Side-chain swaps in a minibinder for the MADD death domain

The target is the death domain of mouse MAP kinase-activating death domain protein (MADD).

Target sequence: GMDQGPQEMIDRYLSLGEHDRKRLEDDEDRLLATLLHNLISYMLLMKVNKNDIRKKVRRLMGKSHIGLVYSQQVNE

Starting binder sequence: SPSASLAELALTLALADATIQRFKEATDDEERRRLSRQLGSYALQGVRVAARMPSPERRKIVKEIGKGLIDLLIKANPAMAEKAERVKAEL

Here is the predicted structure of the unmutated complex.
């Protein structure tokens, strides 16, 4: 739901210094990568069709830098 | 703080990874079913926590990916469908 509101999160993010923001973003990217890896691993263990996984991930991830990295990993 | 939310996500993902490894090693059907439920719970929690991460762009990515992947998770583990739908609705 609409709890704290996206604007409050945006304002907090923008108030960080450049160094702190870059470090936070690097941590977020690393954790998103780990999340995706764990989810894909789980689905493969559960025998979900690899093409179904690839379609979902590629469609959603193709709009960001991290999406580009992960579409390559899914194709492997 | 922003670091606290990322720490919670990191812990959840570490627990999910450990559960994946135990699932790969398990040979007993009941243990595999239990680990599958546990992994489904960690997967859903990971998506839910990640949907609250500090970056608005990354929150949007998680919410879009999360809805699609939760649909696949329901297909893979129907026993988790009620919890999965609840998490999906929160996104």
């Amino acid at each position: 739901g609409m709890d704290q509101g996206p604007q409050e999160m945006i304002d907090r993010y923008l108030s960080l210094g450049e160094h702190d923001r870059k470090r936070l973003e690097d941590d977020e990217d690393r954790l998103l990568a780990t999340l995706l890896h764990n989810l894909i691993s789980y689905m493969l263990l559960m025998k979900v069709n690899k093409n179904d996984i690839r379609k979902k991930v590629r469609r959603l991830m193709g709009k960001s830098h991290i999406g580009l990295v992960y579409s390559q990993q899914v194709n492997e | 703080s922003p670091s606290a939310s990322l720490a919670e996500l990191a812990l959840t993902l570490a627990l999910a990874d450990a559960t994946i490894q135990r699932f790969k090693e398990a040979t007993d059907d009941e243990e595999r079913r239990r680990l599958s439920r546990q992994l489904g719970s960690y997967a859903l929690q990971g998506v839910r926590v990640a949907a609250r991460m500090p970056s608005p762009e990354r929150r949007k990515i998680v919410k879009e990916i999360g809805k699609g992947l939760i649909d696949l998770l329901i297909k893979a583990n129907p026993a988790m469908a009620e919890k999965a739908e609840r998490v999906k609705a929160e996104l």

All structures and effects on binding are evaluated by computer, not measured.

What happens when the binder takes L39F in helix 2 and V62Y in helix 3? Its L39 rests against target Y42, and its V62 against target L32.

Prediction: This variant is expected to bind about as well as the start, which remains the parent sequence. F39 reaches target N38, L39 and Y42, and Y62 hydrogen-bonds to target E28 and D29. Binder helix 1 loses contacts with target T34 and N38, possibly offsetting those gains.

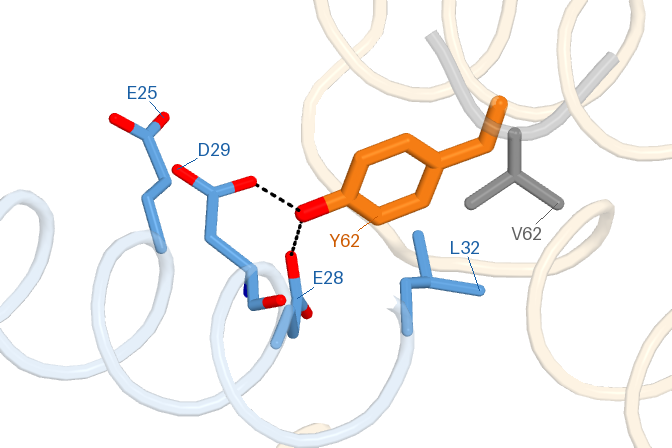
V62Y, with the old side chain in gray, the new one in orange and target E25, E28, D29 and L32 in blue. Only one of the repeated predictions is pictured each time, with dashes for its possible hydrogen bonds; the description keeps to bonds found in a majority of the models.

How does the binder respond to R59I and E64D in helix 3? R59 contacts target M9, while E64 only grazes target L60.

Prediction: It is predicted to bind far more weakly, and neither swap is kept. No reliable complex emerges, so contacts cannot explain the loss, though both swaps shorten a side chain.

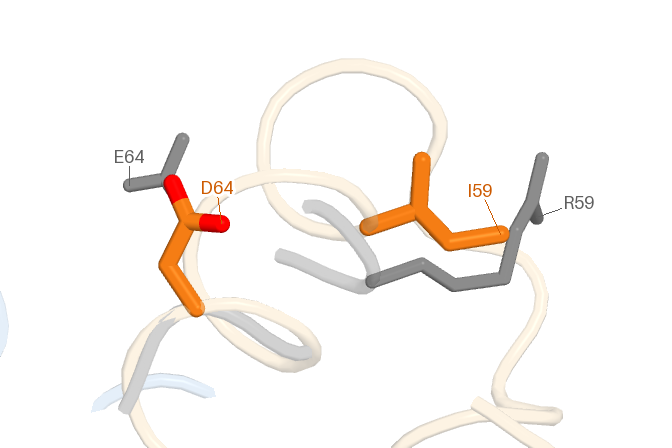
R59I and E64D, with no target residue near enough to be drawn.

What about L6A and I20L in binder helix 1? L6 lies against target L24, E28 and L31, and I20 against target N38 and L45.

Prediction: A much weaker binder is expected, so the parent sequence stays. The variant's placement is uncertain. Alanine may leave a gap where leucine covered nonpolar surface, but the pair does not isolate that effect.

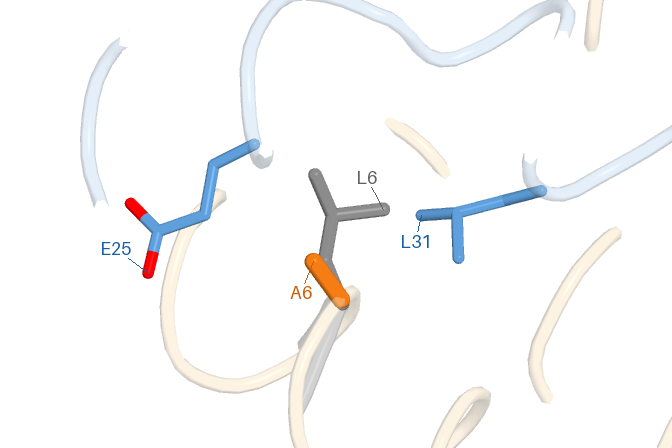
L6A beside target E25 and L31.

What follows from R52T in binder helix 2 and P54Y in the next loop? R52 forms a salt bridge with target D3, and P54 touches target L24 and E28.

Prediction: The variant is predicted to bind more weakly and is set aside. Y54 contacts target R12, Y13, L16 and L24, hydrogen-bonding to the backbone of the first two, while T52 merely brushes target M9. Losing the salt bridge or proline's rigidity may outweigh the new contacts.

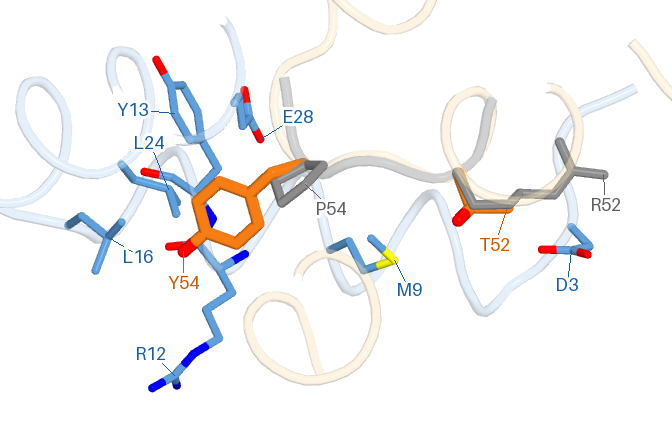
P54Y and R52T with target D3, M9, R12, Y13, L16, L24 and E28.

How does L39F fare alongside I65F in binder helix 3? In the parent sequence, L39 meets target Y42 and I65 meets target L60.

Prediction: This variant is predicted to bind more tightly and becomes the parent sequence. The binder shifts, setting F39 against target N38, S41 and Y42, and F65 against target L36, L39 and L60. The larger ring at 65 plausibly fills this leucine-rich patch better, although neither swap is tested alone.

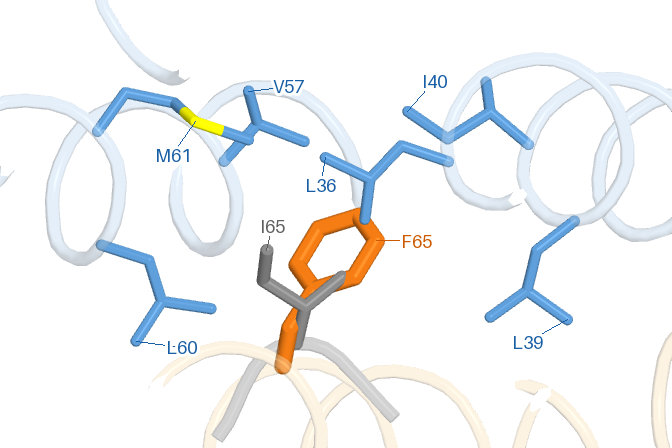
I65F among target L36, L39, I40, V57, L60 and M61.

What do L11V in binder helix 1 and R58L in helix 3 do? L11 touches target I10, while R58 lies along target E28 and L32 and makes a salt bridge with target D29.

Prediction: Binding is expected to be far weaker, and both swaps are dropped. There is no dependable structure to inspect, but removing a positive charge beside acidic target residues is a plausible cost.

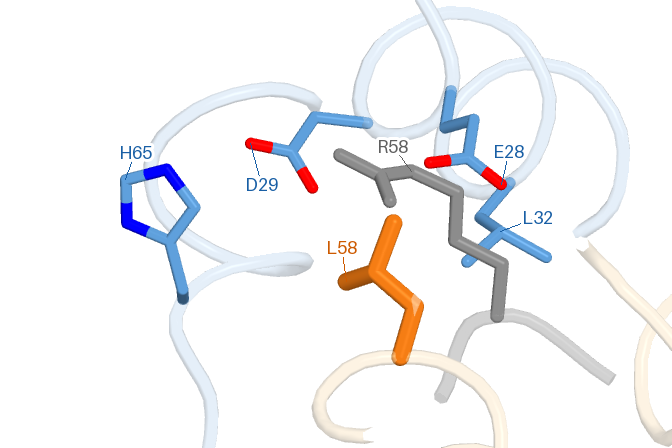
R58L near target E28, D29, L32 and H65.

What if the binder carries V47N in helix 2 and E57W in helix 3? V47 contacts target L39, whereas E57 has no consistent partner on the target.

Prediction: The result is expected to be a far weaker binder, leaving the parent sequence unchanged. How it would sit is unresolved. A polar amide may be poorly suited to a position that faces leucine, though the tryptophan could also contribute.

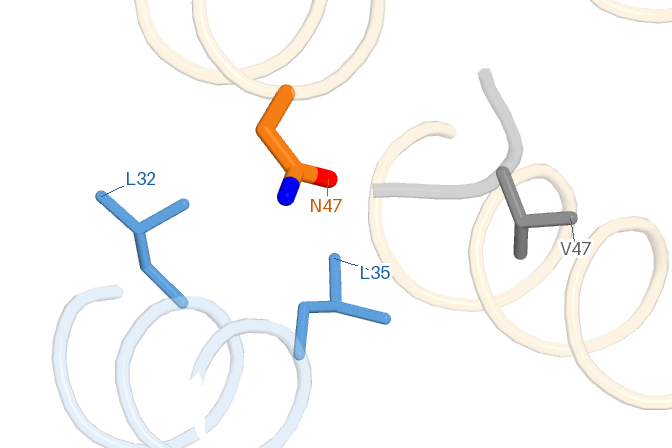
V47N with target L32 and L35.

Where do A7V in binder helix 1 and N77L in the loop after helix 3 lead? A7 touches target Y13, and N77 rests on target M46 and hydrogen-bonds to its backbone.

Prediction: This variant is predicted to bind much more weakly and is discarded. Without a trustworthy arrangement, explanations are tentative: leucine's side chain cannot hydrogen-bond, and branched valine suits a helix less well than alanine.

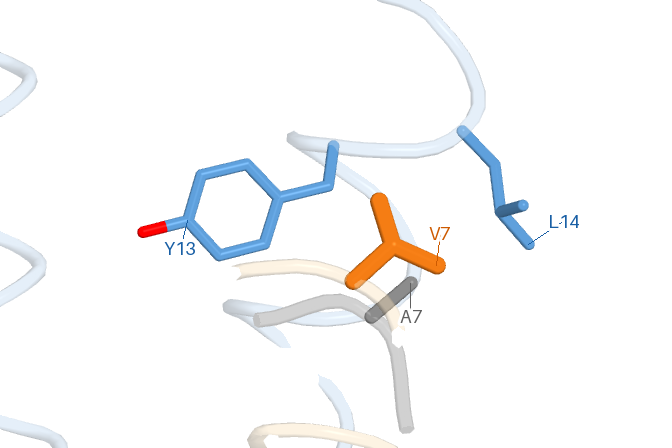
A7V next to target Y13 and L14.

What comes of pairing L13V with I20L in binder helix 1? L13 contacts target L31, T34 and L35, while I20 now has no steady hold on the target.

Prediction: A slightly stronger binder is expected, and both swaps enter the parent sequence. The binder resettles with V13 touching target T34 and L20 reaching target N38 and Y42. Binder D17 also meets target N38, and binder F23 meets target Y42 and M46, so this stretch of helix may fit better. That I20L is tolerated here suggests L6A drove the earlier loss, although the backgrounds differ.

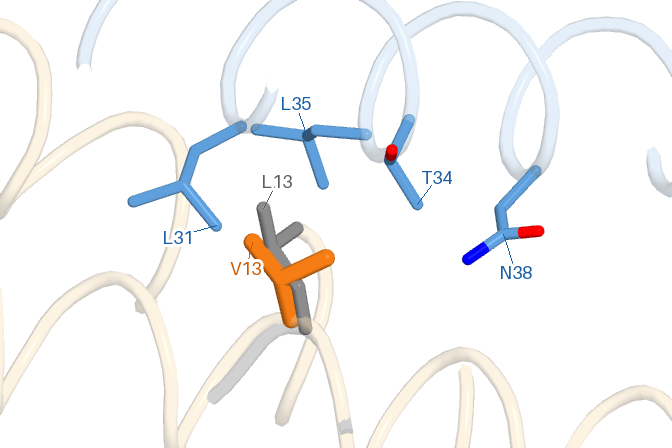
L13V facing target L31, T34, L35 and N38.

How do S55R in the loop before binder helix 3 and A76E within that helix compare with the parent sequence? S55 has a backbone hydrogen bond with target E28, and A76 nestles against target Y42, M43 and M46.

Prediction: Predicted binding is essentially unchanged, so neither swap is adopted. R55 forms salt bridges with target E28 and D29. In the shifted complex, E76 touches target V48 and hydrogen-bonds to the backbone of target N49, but sits near the negative target D52. Repulsion there and lost packing at binder L20 may cancel the new attractions.

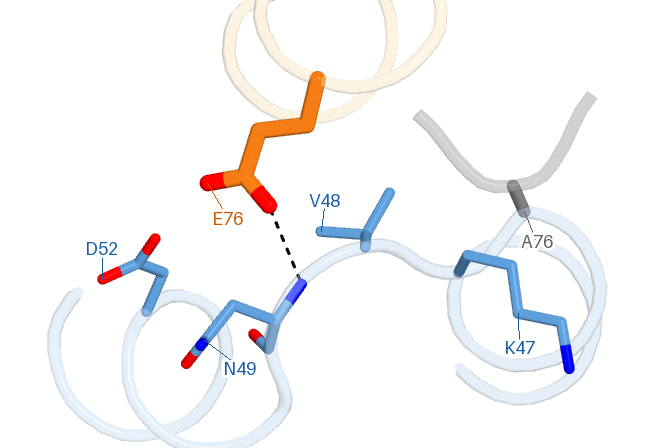
A76E with target K47, V48, N49 and D52.

What is the effect of S5A in binder helix 1 together with V62Y? S5 makes no lasting target contact, and V62 leans on target L32.

Prediction: The variant is predicted to bind more tightly and takes over as the parent sequence. A5 only skims target M9. Y62 hydrogen-bonds to target E28 and D29 and lies against target E28, L32 and I66. Tyrosine seems suited to this border between acidic and nonpolar surface, but V62Y brought no net gain when paired with L39F earlier. Its value may depend on neighbors such as binder F65, or alanine may help by favoring the helix.

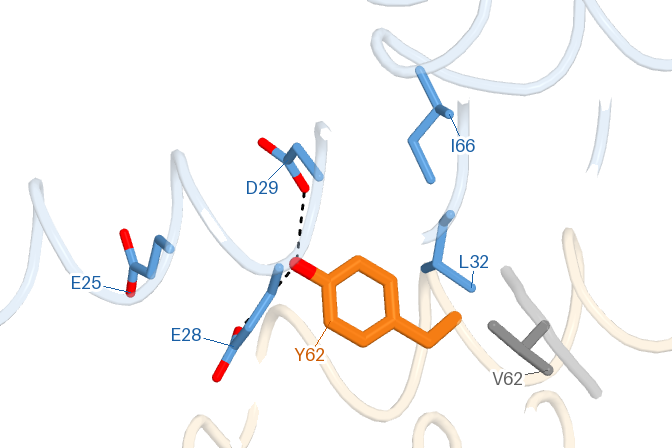
V62Y amid target E25, E28, D29, L32 and I66.

What happens with F39L and Y62V, which restore the binder's starting residues at those sites? F39 contacts target N38, L39 and Y42, and Y62 has the hydrogen bonds and packing just described.

Prediction: A far weaker binder is expected, so the parent sequence keeps both rings. The binder moves, L39 retains only target Y42, and V62 only target L32. Lost packing and hydrogen bonds are the likely cause. Adding this same pair to the start made little difference, which suggests its worth depends on the surrounding sequence.

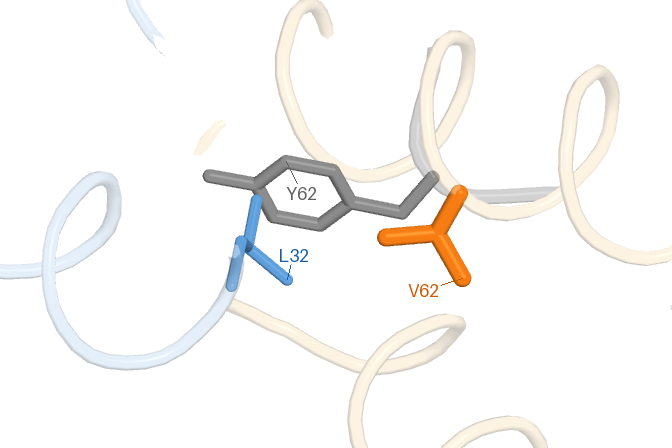
Y62V beside target L32.

How does the binder fare with L20Y and F39Y? Both old residues touch target N38 and Y42, and F39 also touches target L39.

Prediction: It is predicted to bind far more weakly, and the swaps are not retained. In an altered arrangement, Y20 contacts only target S41. Y39 hydrogen-bonds to target N38 and meets target S41, Y42 and L45, but leaves target L39. Accommodating extra bulk and hydroxyl groups may pull the helices out of a better fit.

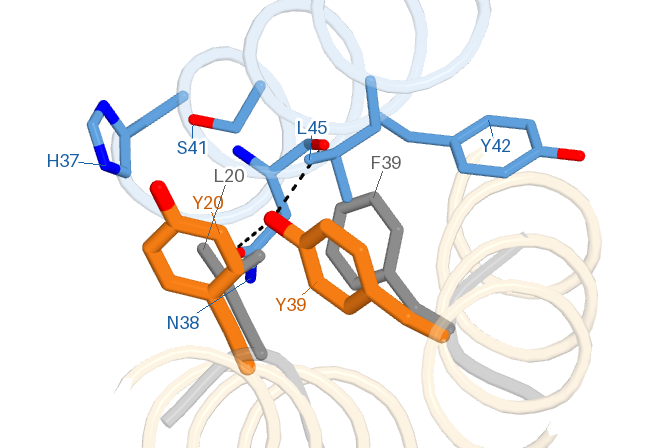
F39Y and L20Y with target H37, N38, S41, Y42 and L45.

What about M53S and S55D in the loop between binder helices 2 and 3? M53 touches target E28, while S55 contacts target Y13 and hydrogen-bonds to target E25.

Prediction: Binding is expected to stay about level, and the parent sequence stands. S53 scarcely reaches target E28, and D55 has no regular partner. These loop contacts may matter little, or new contacts from binder S3 and L6 to target Y13 may compensate.

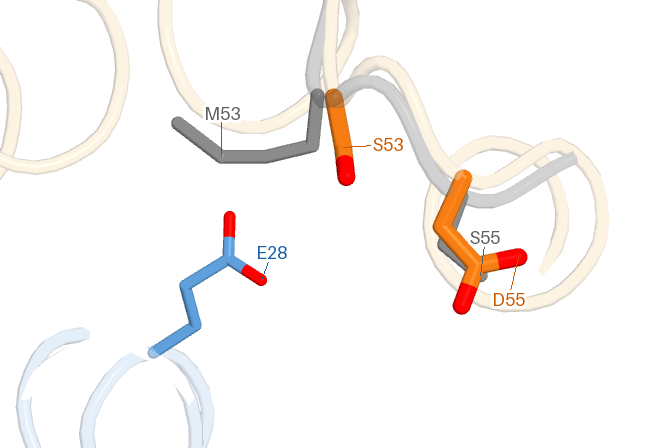
S55D and M53S near target E28.

The best design overall carries S5A, L13V, I20L, L39F, V62Y and I65F, and is predicted to bind far more tightly than the start, in a confidently modelled complex.

Final binder sequence: SPSAALAELALTVALADATLQRFKEATDDEERRRLSRQFGSYALQGVRVAARMPSPERRKIYKEFGKGLIDLLIKANPAMAEKAERVKAEL

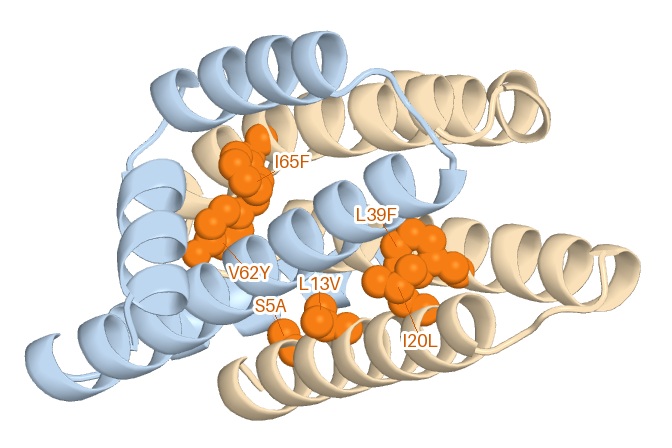
The whole final complex, with the target in pale blue, the binder in pale orange and the side chains that differ from the start as orange spheres.

The predictions favor a binder that covers the target's nonpolar helical surface with aromatic rings, used in combination: F39 against target N38, L39 and Y42, F65 against target L32, L36, L60 and I66, and Y62 where it can both touch target L32 and hydrogen-bond to target E28 and D29. Along binder helix 1, they favor aliphatic side chains at L6, V13 and L20. Around this core, the best design keeps positive R58 near target E25 and D29, positive K75 near target D52, and polar N77 bonded to target Y42.

The predictions disfavor shrinking binder positions 39 and 62 together, or placing tyrosine at both 20 and 39. They also argue against trimming binder L6, making V47 polar, or replacing R52, R58, R59 or N77 with less polar residues, though each of those warnings rests on a paired swap. Added hydrogen bonds and salt bridges do not reliably improve predicted binding when existing contacts are lost along the way.